Biochemist: A protein surface that mixes charged groups with nonpolar rings poses a problem: a binder must cover the greasy parts while compensating the charges for any water they lose. Here the surface belongs to an (S)-ureidoglycine aminohydrolase cupin domain-containing protein from Pseudomonadota, and the binder is an antibody Fv.

Target: MTTPIMKSPLAITDLVDWGVIPTMIEGESRTSGKLLHKGPEGRSECGLWVCTPGKWHCHVTGDEFCHFLEGRCTYVHESGEVIEIEPDTAAFFPQDWKGVCTVHETIKKVYMIR

Starting design: VH: QVQLKQSDAELVKPGASVKISCKASGYIFIEYLLHWVKQKPEQGLDWIGYIVTDFDITKYNEKFKDKVTLTADKSSSTASMHLNSLTSEDSAVYFCKREHRDDDYWGQGTTLTVSS VL: DILMTQSHKFMSTSVGDRVSITCKASQDINTNVAWYQQKPGRSPKVLIYSGDILETGVPDRFTGSGSGTDFTLTISNVQSEDLTDYFCQQSLGLELTFGVGTKLELK

Backbone model:
Amino acid sequence: MTTPIMKSPLAITDLVDWGVIPTMIEGESRTSGKLLHKGPEGRSECGLWVCTPGKWHCHVTGDEFCHFLEGRCTYVHESGEVIEIEPDTAAFFPQDWKGVCTVHETIKKVYMIR
Amino acid sequence: QVQLKQSDAELVKPGASVKISCKASGYIFIEYLLHWVKQKPEQGLDWIGYIVTDFDITKYNEKFKDKVTLTADKSSSTASMHLNSLTSEDSAVYFCKREHRDDDYWGQGTTLTVSS
Amino acid sequence: DILMTQSHKFMSTSVGDRVSITCKASQDINTNVAWYQQKPGRSPKVLIYSGDILETGVPDRFTGSGSGTDFTLTISNVQSEDLTDYFCQQSLGLELTFGVGTKLELK
Repeated sequence: MTTPIMKSPLAITDLVDWGVIPTMIEGESRTSGKLLHKGPEGRSECGLWVCTPGKWHCHVTGDEFCHFLEGRCTYVHESGEVIEIEPDTAAFFPQDWKGVCTVHETIKKVYMIR
Repeated sequence: QVQLKQSDAELVKPGASVKISCKASGYIFIEYLLHWVKQKPEQGLDWIGYIVTDFDITKYNEKFKDKVTLTADKSSSTASMHLNSLTSEDSAVYFCKREHRDDDYWGQGTTLTVSS
Repeated sequence: DILMTQSHKFMSTSVGDRVSITCKASQDINTNVAWYQQKPGRSPKVLIYSGDILETGVPDRFTGSGSGTDFTLTISNVQSEDLTDYFCQQSLGLELTFGVGTKLELK
């Protein structure tokens, strides 16, 4: 067993297409990524994720830690809380966080969700 | 283990409506969208649409938008396809299919026969 | 509106041969293509996705190639169980667009 590592994630460009966000409100956000590790039965996952501009309904179904490496987006929680994301921002979304994400500039983030 | 179990074959009369179900198990239902696909005998695969099970957001192939309604019931992990105003052109095998991420999962298919 | 064209509806081959099934997309889809096998009375089964990635549990005699608009599924050392239907499918968008299929049959 070898420990998976991802060096220089910001510089990675050979991404797998993960498709268009199916919950779009406005525009067409296309996602891509590179999986670093997936836990048993797919209950946890970490990797690199890229999302192009657009506005979409967001439901974070597990606890998710993110480090946004580049891009800009705005998260609005269903309670009305507004979270502005800029490059080099870390965030934690508790399980069942629901709201709307507006991606202004293409997002590249490393994440872990469980 | 992931499974999509579809309802039994249907024999119906023209003009009627029918509901075909797809019960999901072995994974978290709201985390994957489900596609529906039509296949007439000796023909290719015709995409009907998808449903985002978490939000009840649907997208339809324009060809089917007036024929088909897709629904999902989170409490029973069951997606359903409703077909209205049936004609002989609707006789086909209908599949539900989970969004492909790592693995591919299809229901076993439901044969619909519309016969006068 | 992406169209996937399989120009040969039927292809004849022999057990042990190498055969290539082709598919053309109506626009550049990079490597966003999947290949499916379907046996009579069964649901489709993906063999290859993202152009050349082999689905888990699929024999390595199946290979996918191509990018842009022209794609190929190659079966080396054809087995009797391979004499069935094959479909390409674009995966660029959320809608699933399938080719009409190619039936591989015994020469």

Structural biologist: Every structure and every effect of a substitution here is inferred from computer predictions, not measured. H: and L: mark the binder's heavy and light chains, and target residues have no prefix. Numbering runs sequentially along each chain.

Biochemist: The first round is H:D54E, in CDR-H2. The starting design has no reliable placement on the target, so the aspartate's contacts are unknown. Is binding gained or reduced?

Structural biologist: Reduced, by prediction. The glutamate variant has no reliable placement either, so contacts can't explain why. The starting design remains our baseline.

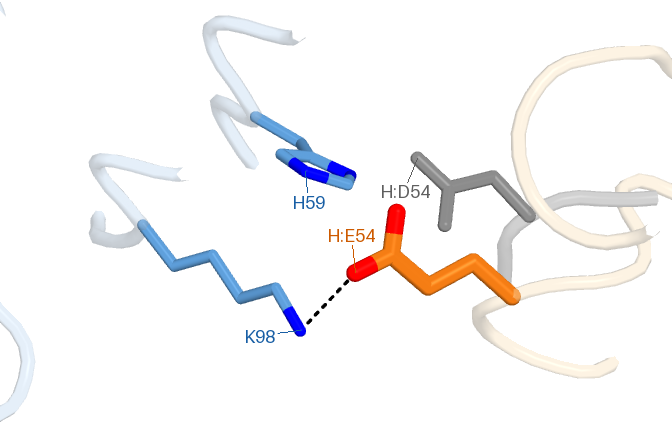
H:D54E with target H59 and K98, showing the old side chain in gray, the new one in orange and target residues in blue. The close-ups each come from a single predicted structure, whose polar contacts are dashed; the text counts only contacts that most of the models share.

Biochemist: Next come H:F29P in CDR-H1 and H:R101K in CDR-H3, again with no known contacts for the old residues. Is this a gain-of-affinity pair?

Structural biologist: Yes, predicted affinity improves, and the pair enters the baseline. The Fv now takes a definite position, with H:K101 lying against W18, forming a salt bridge with E45 and hydrogen bonding to Y111. H:P29 makes no consistent contact. Lysine plausibly suits this spot, offering methylenes to the ring and a compact charge to the acid, but neither substitution is tested alone.

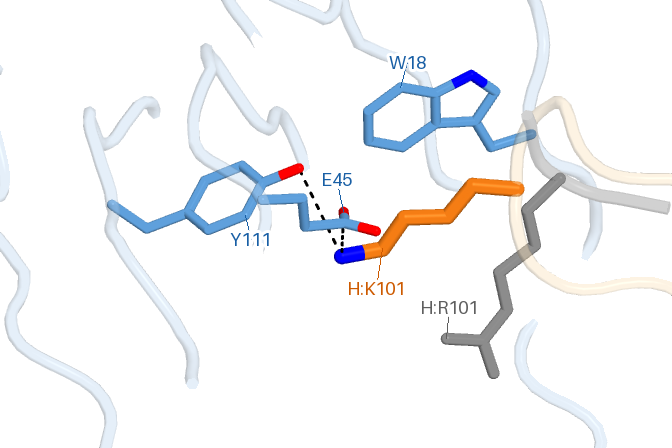
H:R101K with target W18, E45 and Y111, the old binder superimposed on the new pose.

Biochemist: In CDR-H2, H:D54 touches and hydrogen bonds to H59, while H:F55 rests against T23, H57 and H59. I only have budget for variants that improve binding. Does H:D54Y with H:F55Y qualify?

Structural biologist: It doesn't; predicted binding goes down, and both are dropped. The model no longer places the Fv with confidence. Two tyrosines may crowd the histidines, though I can't separate their effects.

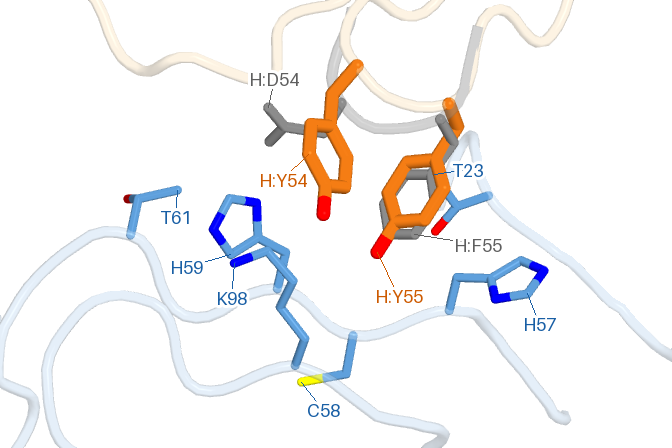
H:D54Y and H:F55Y with target T23, H57, C58, H59, T61 and K98.

Biochemist: In CDR-L3, the backbone of L:L92 hydrogen bonds to R30. What happens to binding if we go with L:L92Y?

Structural biologist: It is predicted to improve, so we keep it. Tyrosine preserves that bond and also lies against R30, and aromatic rings make good partners for arginine, which may explain the gain. Elsewhere, H:D102 gains a salt bridge with K38 but loses a hydrogen bond to W18, H:K101 loses its bond to Y111, and L:I53 leaves V16.

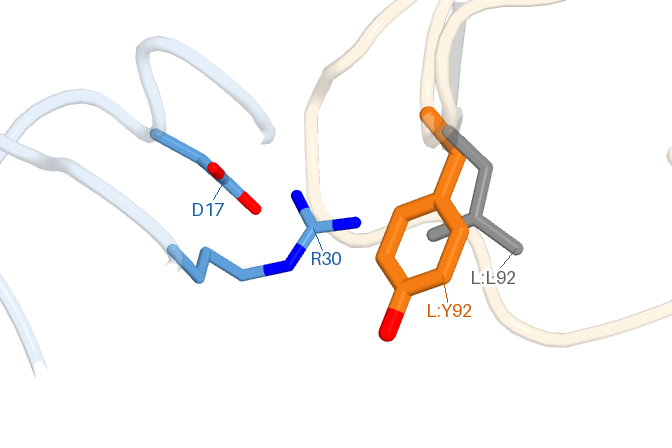
L:L92Y with target D17 and R30.

Biochemist: H:L33, in CDR-H1, sits against P22. Does the H:L33M variant enhance binding?

Structural biologist: No, modelled binding is essentially unaltered, and leucine stays. Methionine meets P22 too, presumably as a comparable nonpolar partner. H:E31 picks up contacts with H59 and T61, without evident benefit.

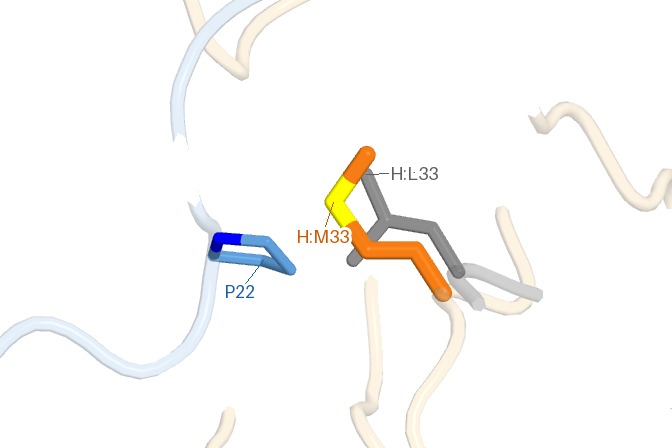
H:L33M with target P22.

Biochemist: Take the same leucine against P22. Is binding gained or reduced with H:L33W?

Structural biologist: Greatly reduced, in the prediction, so the baseline holds. No dependable bound arrangement remains. Since methionine is tolerated, I suspect the broad, rigid indole doesn't fit where a flexible chain does.

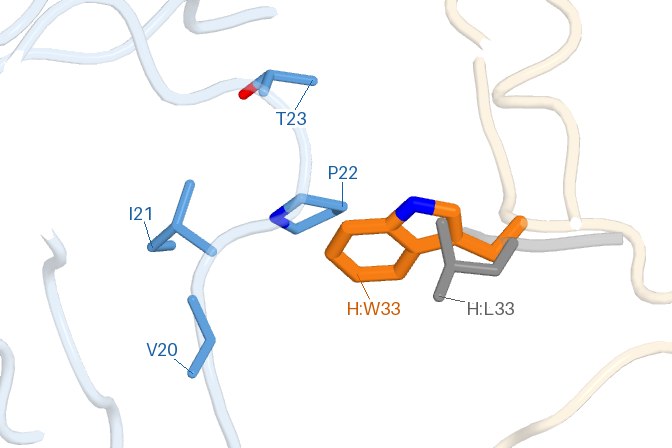
H:L33W with target V20, I21, P22 and T23, the variant superimposed on the earlier design's pose.

Biochemist: H:V52, in CDR-H2, also contacts P22. Is H:V52W a gain-of-affinity substitution?

Structural biologist: No, it sharply reduces predicted affinity, and valine stays. Again the Fv's placement becomes uncertain. The likely reading is that P22 sits too close to leave room for tryptophan.

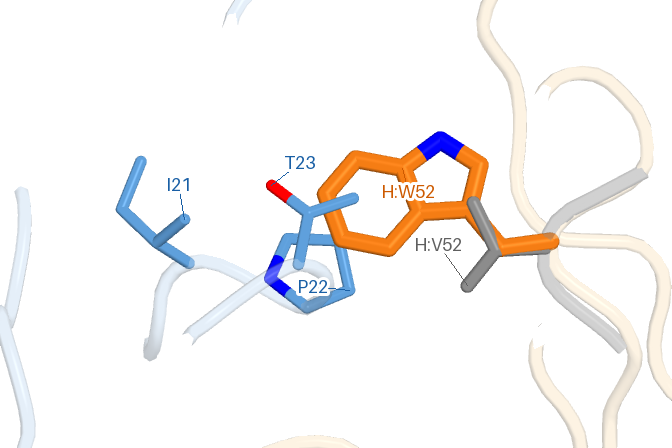
H:V52W with target I21, P22 and T23, the variant superimposed on the earlier design's pose.

Biochemist: Back to H:D54 and its hydrogen bond to H59. If I pay only for better binding, does H:D54G qualify?

Structural biologist: It doesn't; computed binding is about flat, so we retain aspartate. Glycine has no lasting contact, and H:L33 comes off P22, but H:E31 now touches and hydrogen bonds to H59. One carboxylate may be standing in for another. Given the glutamate and tyrosine variants, this position may tolerate shrinking better than growing.

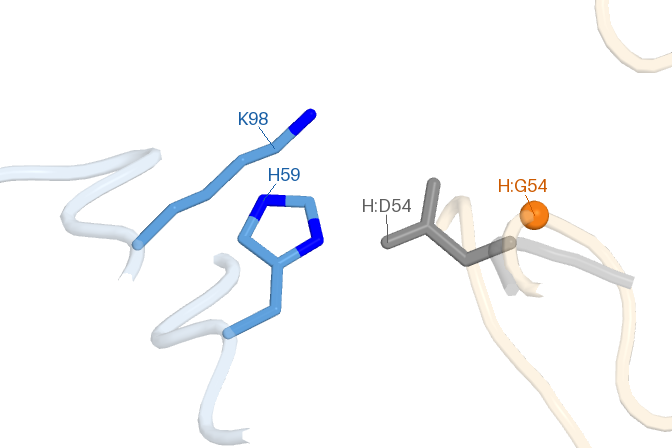
H:D54G with target H59 and K98.

Biochemist: L:G93, in CDR-L3, only grazes V20 and R30. What happens to binding with L:G93T?

Structural biologist: It improves in the model, and threonine joins the baseline. It has no persistent target contact itself, while L:N32 shifts its hydrogen bond with D17 to that residue's backbone. Threonine might restrain a flexible loop, but the contacts don't establish a cause.

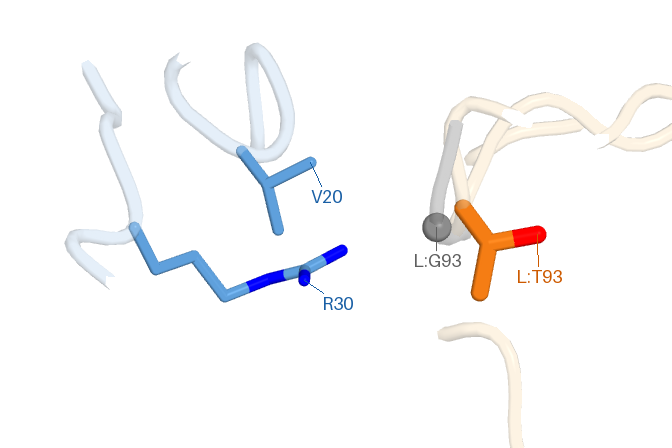
L:G93T with target V20 and R30.

Biochemist: H:Y27, in CDR-H1, leans on R43. Does H:Y27F enhance binding?

Structural biologist: No, expected binding is about the same, and tyrosine remains. Phenylalanine only brushes G42 and R43, which suggests that neither the hydroxyl nor the closer contact contributes much.

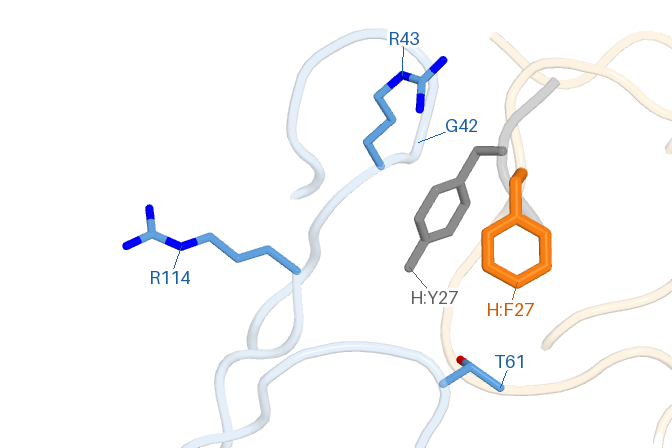
H:Y27F with target G42, R43, T61 and R114.

Biochemist: L:L94, in CDR-L3, nestles against V20 and P22. Is binding gained or reduced with L:L94F?

Structural biologist: Predicted binding is much reduced, so we keep leucine. Phenylalanine touches the same residues, and the hydrogen bond from L:N32 to D17 reverts to its earlier form. That hardly explains so large a loss. Perhaps a flat ring matches this surface less well than a branched chain.

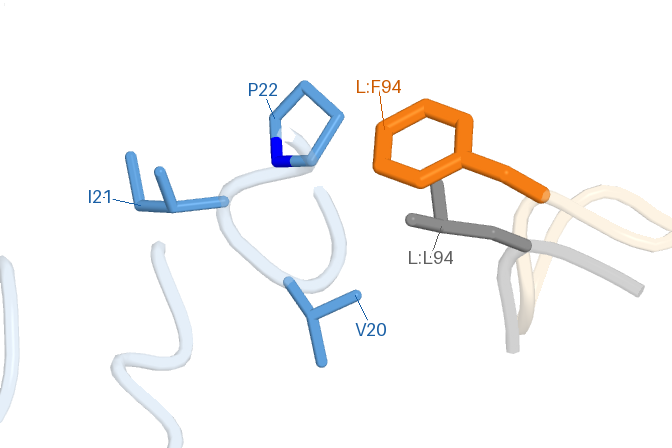
L:L94F with target V20, I21 and P22.

Biochemist: In the baseline, H:E31 of CDR-H1 scarcely reaches T61. Is H:E31P a gain-of-affinity substitution?

Structural biologist: No, predicted affinity is roughly unchanged, and it isn't adopted. Proline just skims H59 and T61. The glutamate apparently contributes little in this background, so there is little to lose.

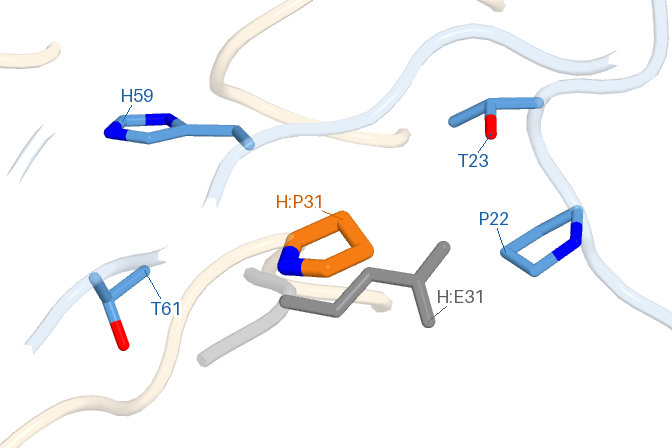
H:E31P with target P22, T23, H59 and T61.

Biochemist: Its neighbor H:Y32 has no consistent target contact. Does H:Y32R earn a place in my budget?

Structural biologist: It does; predicted binding goes up, and this becomes the baseline. Arginine lies against T61, while H:D102 loses its packing against K38. The long side chain's reach may be what helps, since no new salt bridge appears.

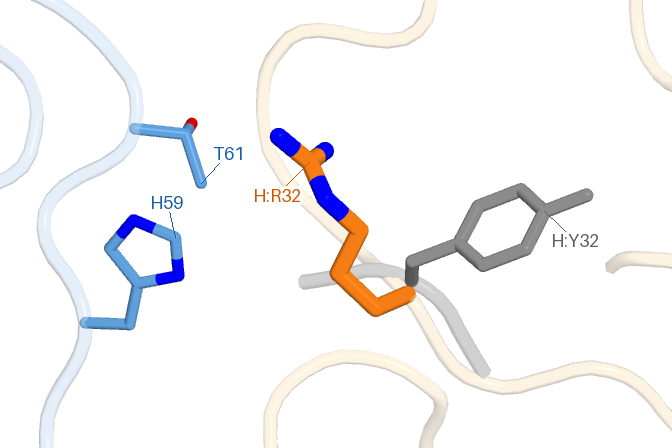
H:Y32R with target H59 and T61.

Biochemist: H:E99, in CDR-H3, also lacks a regular partner on the target. What happens if we reverse its charge with H:E99K?

Structural biologist: Nothing really; modelled binding is roughly unchanged, and glutamate stays. Lysine finds no partner either, and H:V52 loses a contact with T23. This charge is probably too far from the target to matter much.

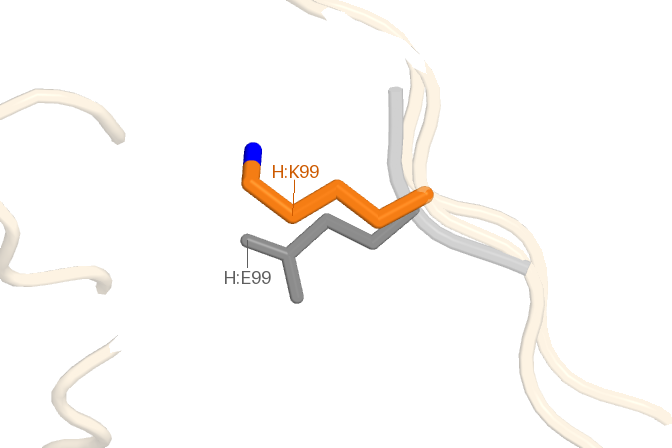
H:E99K, with no target residue close enough to be drawn.

Biochemist: In CDR-H1, the backbones of H:P29 and H:I30 now both hydrogen bond to T61, and H:I30 presses on E45. Does H:P29N together with H:I30G enhance binding?

Structural biologist: Yes, it enhances predicted binding, and both are carried forward. H:G30 keeps the backbone bond to T61, while H:N29 makes only glancing contact with G42, R43, S44, E45, T61 and I113. Removing a greasy side chain from beside charged E45 may help, as may freeing the loop, but neither substitution can take the credit alone.

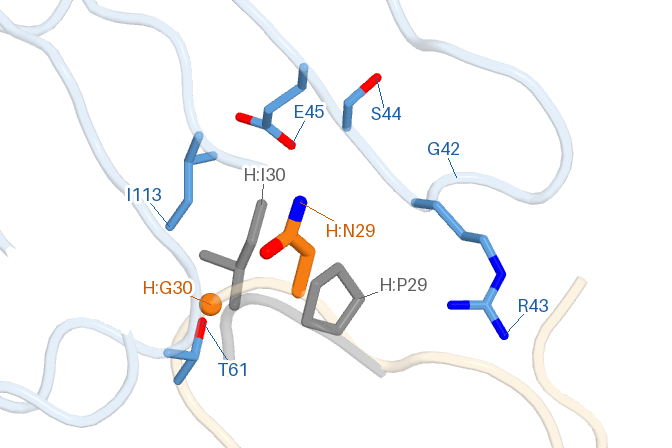
H:P29N and H:I30G with target G42, R43, S44, E45, T61 and I113.

Biochemist: Which design is best overall?

Structural biologist: That one, which is predicted to bind far better than the start and has a confidently modelled interface. Relative to the start, it carries H:F29N, H:I30G, H:Y32R, H:R101K, L:L92Y and L:G93T.

Final design: VH: QVQLKQSDAELVKPGASVKISCKASGYINGERLLHWVKQKPEQGLDWIGYIVTDFDITKYNEKFKDKVTLTADKSSSTASMHLNSLTSEDSAVYFCKREHKDDDYWGQGTTLTVSS VL: DILMTQSHKFMSTSVGDRVSITCKASQDINTNVAWYQQKPGRSPKVLIYSGDILETGVPDRFTGSGSGTDFTLTISNVQSEDLTDYFCQQSYTLELTFGVGTKLELK

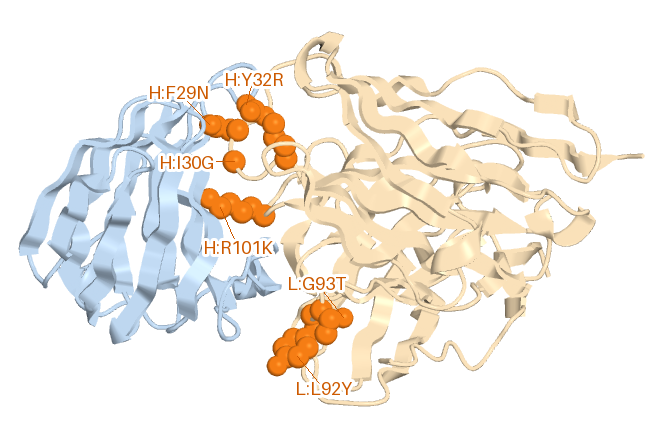
The whole final complex, with the target pale blue, the binder pale orange and side chains that differ from the start as orange spheres.

Biochemist: So what does this target want from a binder?

Structural biologist: The predictions favor complementary charges in CDR-H3. H:K101 pairs with E45, lies against W18 and, in the final model, again hydrogen bonds to Y111, while H:D102 and H:D103 pair with K38. In CDR-H1, they favor asparagine and glycine together at H:29 and H:30, with the glycine's backbone and the long H:R32 meeting T61. In the light chain, they favor aromatic L:Y92 against R30, followed by threonine rather than glycine. H:F55 covers T23 and H57 through H59, and L:N30 and L:N32 hydrogen bond to D17, though no round isolates those residues.

Around P22, the predictions favor modest aliphatic side chains: leucine or methionine at H:33, valine at H:52 and leucine at L:94. They suggest caution about enlarging H:D54, and they weigh most heavily against bulky aromatic rings at the positions surrounding that proline.